Designing a minibinder against a Hyphomicrobiales aldehyde-activating protein

The target is an aldehyde-activating protein from Hyphomicrobiales. Its sequence is: METETAGIAASGATGGCLCGAVRFVVAGPIGPAAYCHCSDCRRTTGSAFNVSIGVPVTSFALLSGTPKGFTATAESGNALTRHFCPDCGAPLYTSSPHHPDRIFVKAGAFDDHAVVAPAHQSWMRSRVAWAGIDPDLPAYDRDRPAESGA

The site consists of strands and the short helices and loops beside them, offering small and aliphatic side chains along with exposed backbone. A 92-residue minibinder faces it with helices 1 and 2. The starting design is: QKFDLSDLSPKEMITEMEEMVAKAIAELRREHGASLDPKKMREIQERFKKAFDKGKEKFVADADDDDSNSEKFKEFVKEIEEEIEEIEELLN

Co-folded model of the target and the binder:
């Protein structure tokens, strides 16, 4: 197979749930990812932490299936809707009225895991002791300060 | 230009269909992004999702014939190209 799909690499990545019922694409460059160590993230991923990537809503498209949503107040105080496959339960992305122009895609939902590169971590105050992570990543005790100030 | 479908599994063909849609959306964003609001982009994305769901469902229905799957893939490519043309006309 010689022909490279360079257009997809330049345009982003594909992903979905475990069972294949829900599929999506991110039609654009994949930016840096963030760890979140808050307790809600542990409960909803079943892992020590969550890793996700914020993307513009205009670059995200569902192609197959319709995720189910669950809305709750996050530890930050903001409403969050967590979207997951209704058939297999796999978490896929989150949305919030606080960030109406962005969706936060779960790193584990991408088909090509190499598109994900973590750049910082938040809610370190809630991390579990058995989670080994890169100590050199920028780390925040709670939410990362607003990106507009960066 | 022409896909070599002889070595692709049905799952790989579906992935190629997904990548084609991602490329189409990325190009529309690149060409029109400064003038497209999020509502318009969601409508465009919903048009592509509808076309993809329809094409994928036909593909699965004919899955027990390899030549039929290749023809359904080519038909899907044509349908997506038509959808792009219609969207471009709506966007001027």

Binder helix 1 lies along target Arg23, Val25 and Ala27, while helix 2 follows target Thr58 to Ser64. All structures and outcomes here come from computational prediction of the interface, not from measurement. Mutations are always in the binder, and each mutant is built on and compared with the reference, the best design so far.

1. K49R leaves the modelled interface about the same. Binder Lys49 rests against target Leu62 and Leu63; arginine shifts to Leu63 and Ser64 and hydrogen-bonds to the Gly65 backbone. The new bond brings no net gain, and the starting design remains the reference.

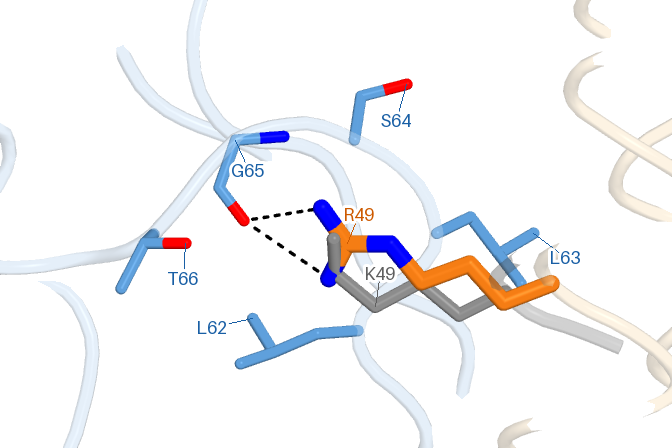
K49R beside target Leu62 to Thr66, with the old side chain gray, the new one orange and target residues blue. Only one of the repeated predictions is pictured each time, with dashes for its possible hydrogen bonds; only those that persist from model to model count as bonds in the text.

2. With Q45F+K49E+D53R, the modelled interface deteriorates sharply, and the binder cannot be placed reliably. Phenylalanine cannot make the hydrogen bonds from binder Gln45 to the backbone of target Thr58 and Phe60, and the other mutations both reverse a charge. Any of them could be responsible.

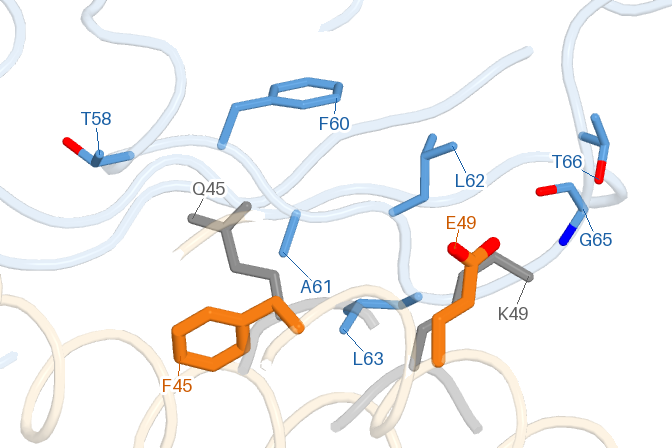
Q45F and K49E with target Thr58 and Phe60 to Leu63.

3. A22G+M41V+Q45E also makes the modelled interface much worse, leaving the binding mode uncertain. In the reference, binder Ala22 touches target Val25, and binder Met41 touches target Thr58. Shortening both may loosen the fit, while glutamate lacks the amide hydrogens that binder Gln45 can donate.

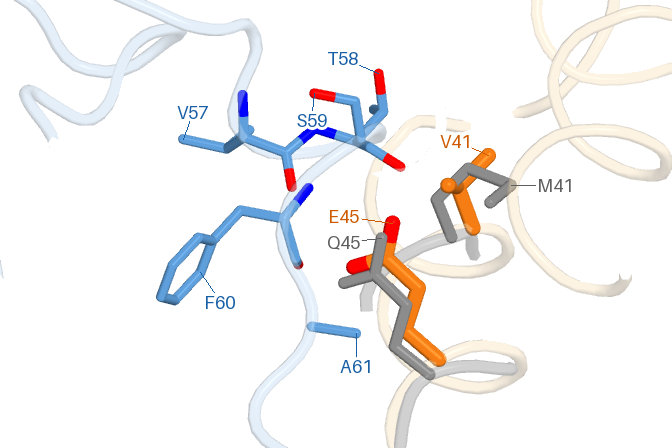
Q45E and M41V, overlaid on the reference pose, beside target Val57 to Ala61.

4. R29K+K49Q causes a large deterioration, with no dependable model of the complex. Binder Arg29 hydrogen-bonds to target Thr58 and the Ala27 backbone, an arrangement lysine may not reproduce. Binder position 49 loses its positive charge at the same time, so the effects cannot be separated.

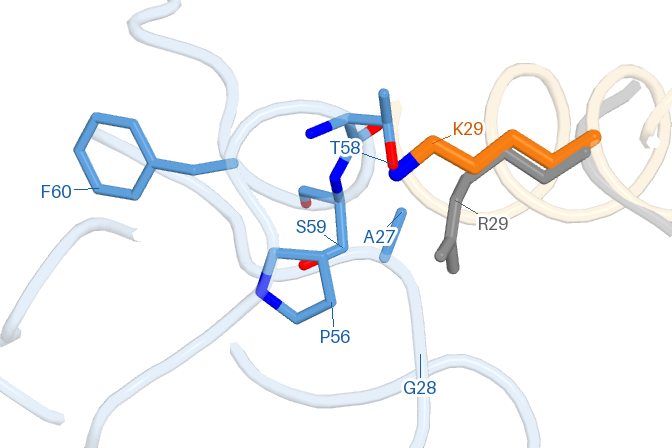
R29K, overlaid on the reference pose, near target Ala27, Thr58 and Ser59.

5. With A26W+F52Y+I84F, the modelled interface improves, and this mutant becomes the reference. Binder Ala26 reaches only target Ala27, whereas tryptophan covers Ala27, Gly28 and Pro29 and hydrogen-bonds to the Ala10 backbone. A broad ring plausibly suits this patch, where small residues leave the backbone accessible. Binder Tyr52 keeps the contact with target Leu63, and binder Phe84, in helix 3, has no lasting target contact. Tryptophan is the likeliest contributor, though it is not tested alone.

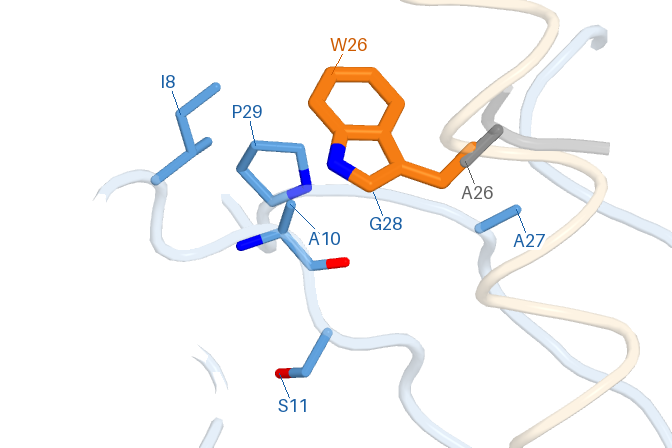
A26W with target Ala10, Ser11 and Ala27 to Pro29.

6. Q1T+W26L+D53F sets the modelled interface back severely. Binder Leu26 keeps only target Ala27, giving up the ring's wider coverage and hydrogen bond. Binder Thr1 merely grazes the target's N-terminal region, and binder Phe53 finds no steady partner. Losing the ring is a plausible cause, but the other mutations may contribute.

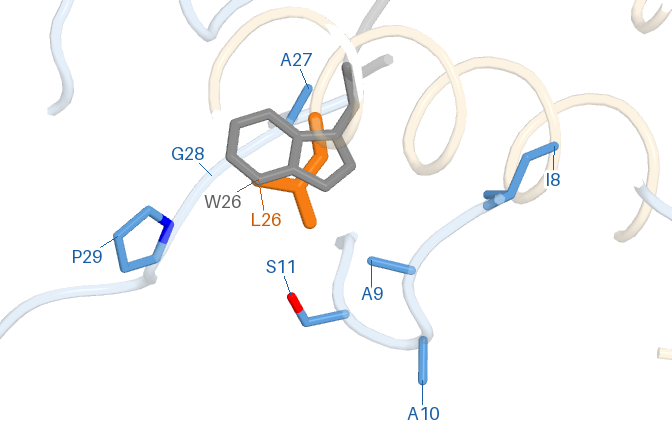
W26L with target Ala10, Ser11 and Ala27 to Pro29.

7. A22M makes little difference to the modelled interface. Methionine retains the alanine's contacts with target Val25 and Ala27 and extends to Ser11, Gly12 and Ala13. Meanwhile binder Glu18 loses its packing against target Arg23, which may offset the added surface. Alanine stays.

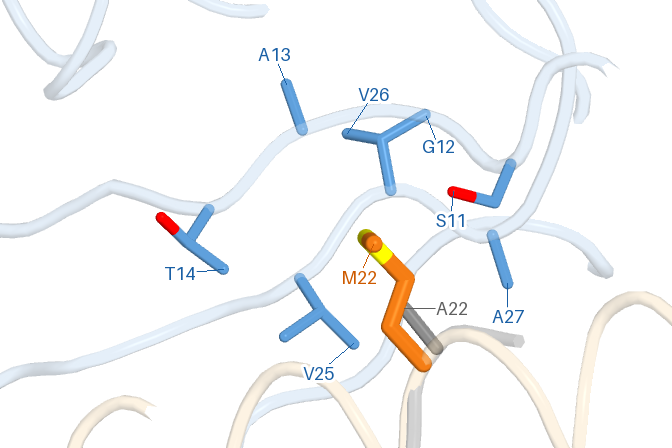
A22M among target Ser11 to Thr14 and Val25 to Ala27.

8. M20V+D53Q improves the modelled interface, and both mutations are carried forward. Binder Asp53 only brushes target Leu63, but the longer, neutral glutamine hydrogen-bonds to its backbone. Binder position 20 has no steady target contact before or after, although binder Thr15 now meets target Thr14. The new bond is the most direct explanation, but an indirect effect of M20V remains possible.

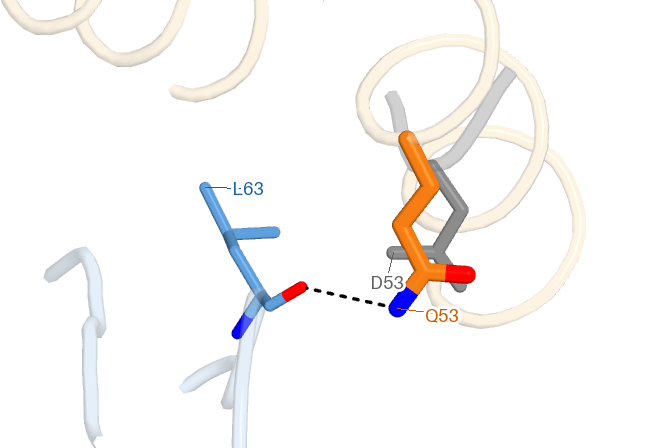
D53Q beside target Leu63.

9. K49R, made on this newer reference, leaves the modelled interface essentially unchanged. Both side chains lie against target Leu63, so the two long, positive residues appear interchangeable here. Lysine is retained.

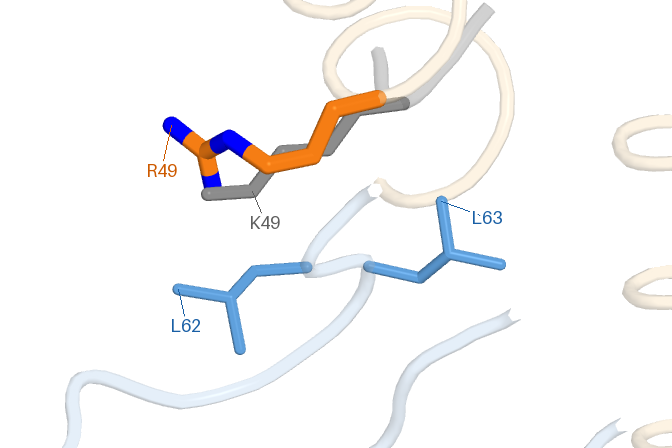
K49R beside target Leu62 and Leu63.

10. Under M41E+R42K, the modelled interface deteriorates greatly. Binder residue 41 still touches target Thr58, and binder residue 42 still has no regular partner, so lost contacts do not explain the result. One possibility is the cost of partly burying a carboxylate where nonpolar methionine sat.

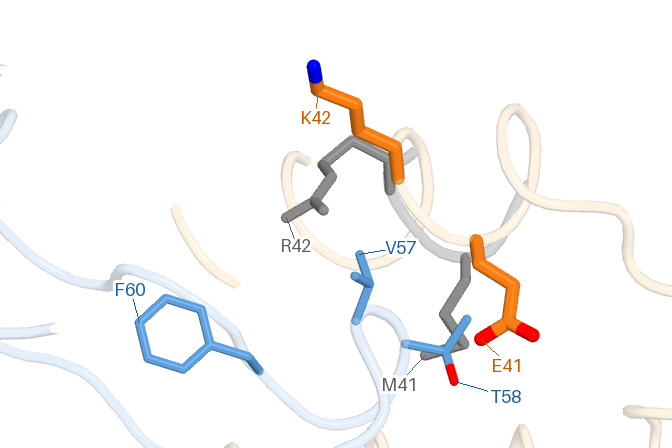
M41E and R42K near target Val57, Thr58 and Phe60.

11. V60R has no appreciable effect on the modelled interface. Neither valine nor arginine engages the target steadily from this part of binder helix 2, and the reference stands.

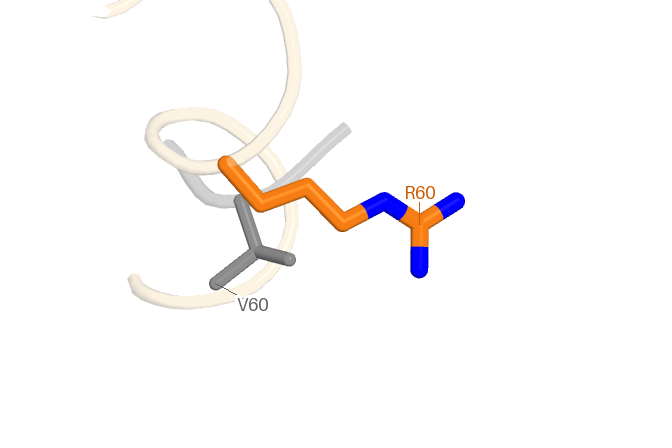
V60R, with no target residue near enough to be drawn.

12. With R30N+Q45R, the modelled interface deteriorates. Binder Arg45 keeps the contact with target Ala61 and the hydrogen bond to the Phe60 backbone, but loses the one to the Thr58 backbone. Binder position 30 makes no consistent contact either way. This suggests that glutamine's amide, both donor and acceptor, fits this stretch of backbone better than arginine, which only donates.

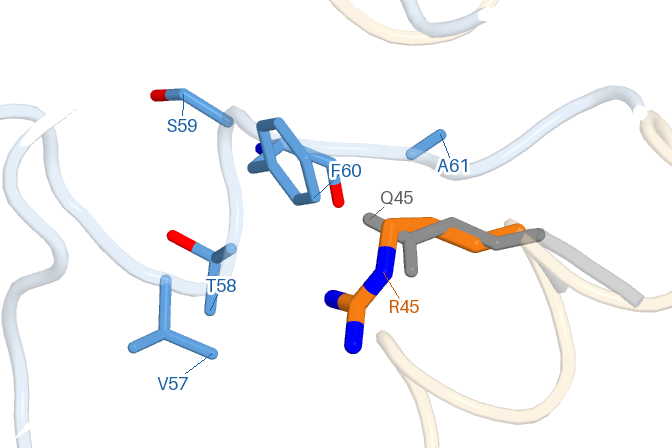
Q45R alongside target Val57 to Ala61.

13. K49L produces a steep deterioration, and the binder no longer has a well-defined predicted position. Binder Lys49 lies against target Leu63, which might seem a good partner for leucine, so that contact does not explain the loss. Since arginine is tolerated, length or positive charge probably matters. That reading also fits mutants 2 and 4, which carry glutamate and glutamine here.

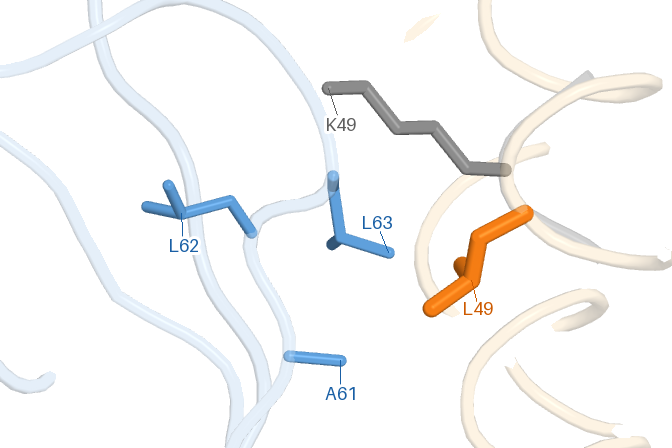
K49L near target Ala61, Leu62 and Leu63.

14. R29L improves the modelled interface and joins the reference. Leucine gives up the arginine's hydrogen bond to the target Ala27 backbone while staying against Thr58 and Ser59. A compact nonpolar side chain may supply that packing without the cost of immobilizing and desolvating a flexible, charged one.

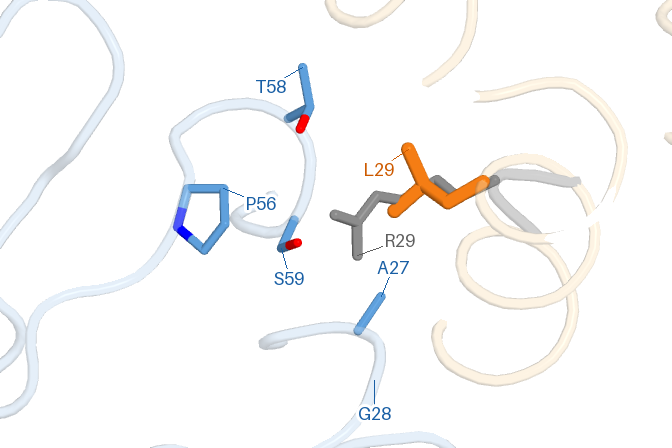
R29L near target Ala27, Thr58 and Ser59.

15. After E19V+P38A+Y52F, the modelled interface is about level with the reference, which is kept. Binder residue 19 leaves target Ile8, and binder Ala38 only skims target Val57 and Thr58, where proline sat closely. Binder Phe52 still meets target Leu63, suggesting that the tyrosine hydroxyl is dispensable. A new hydrogen bond from binder Gln53 to target Ser64 may compensate for the lighter packing.

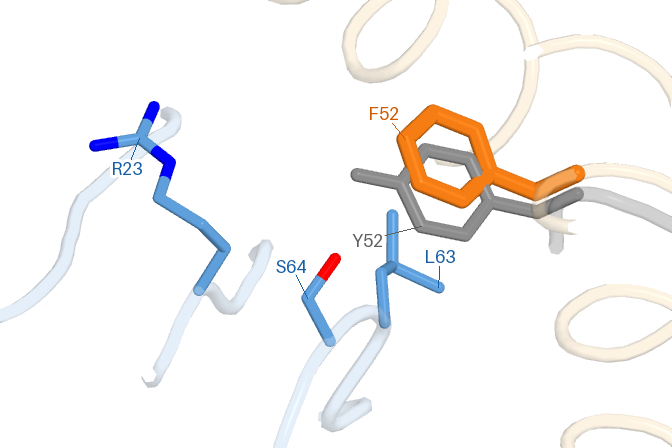
Y52F with target Arg23, Leu63 and Ser64.

16. E19R+W26H leaves the modelled interface much as it is, and neither mutation is adopted. Binder residue 19 touches target Ile8 with either charge. Binder His26 loses target Ser11 but still covers Ala27, Gly28 and Pro29. Alanine and leucine do not span that patch, which supports the idea that a flat ring is the useful feature.

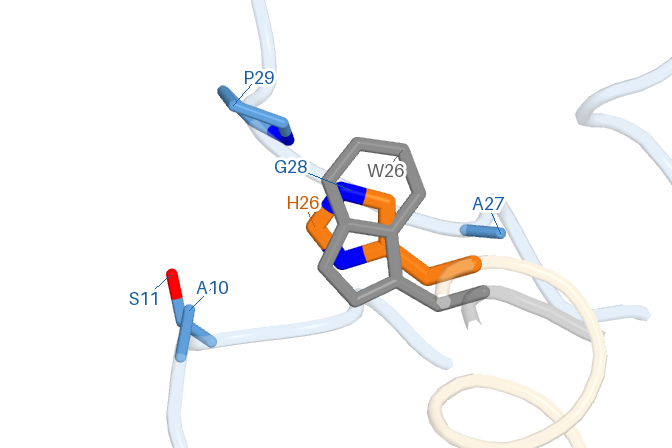
W26H with target Ser11 and Ala27 to Pro29.

The best design overall is mutant 14, which carries M20V+A26W+R29L+F52Y+D53Q+I84F. Its interface is confidently predicted and greatly improved over the starting model. Its sequence is: QKFDLSDLSPKEMITEMEEVVAKAIWELLREHGASLDPKKMREIQERFKKAYQKGKEKFVADADDDDSNSEKFKEFVKEIEEEFEEIEELLN

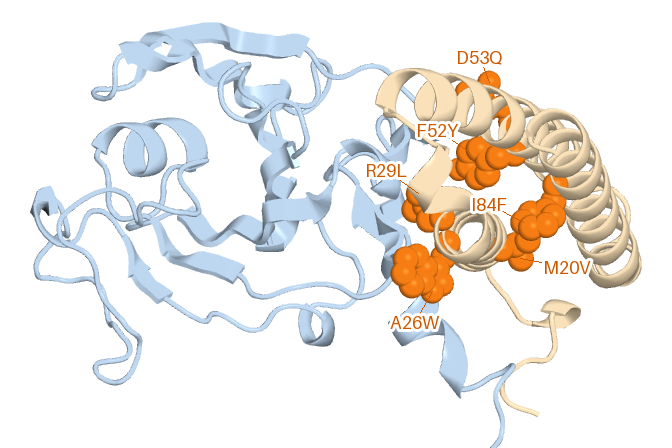
The final complex, with the target pale blue, the binder pale orange and side chains that differ from the start as orange spheres.

On binder helix 1, the predictions favor an aromatic ring at position 26, tryptophan or apparently histidine, over target Ala27 to Pro29. They prefer leucine to arginine at binder position 29, against target Thr58 and Ser59. Binder Glu18 forms a salt bridge with target Arg23, and binder Val21 and Ile25 add nonpolar contacts, though none of these is tested by mutation. Binder position 19 is permissive, and extra bulk at position 22 adds no clear benefit.

On binder helix 2, they favor glutamines at positions 45 and 53 to pair with exposed target backbone, and methionine at 41 against target Thr58. Target Leu63 is best met by lysine or arginine at binder position 49 and an aromatic residue at 52. The clearest thing to avoid in the binder is leucine at 49. On the weaker evidence of combined mutations, the predictions also disfavor other losses of positive charge there, replacing Gln45, glutamate at 41, and an aliphatic residue in place of the ring at 26.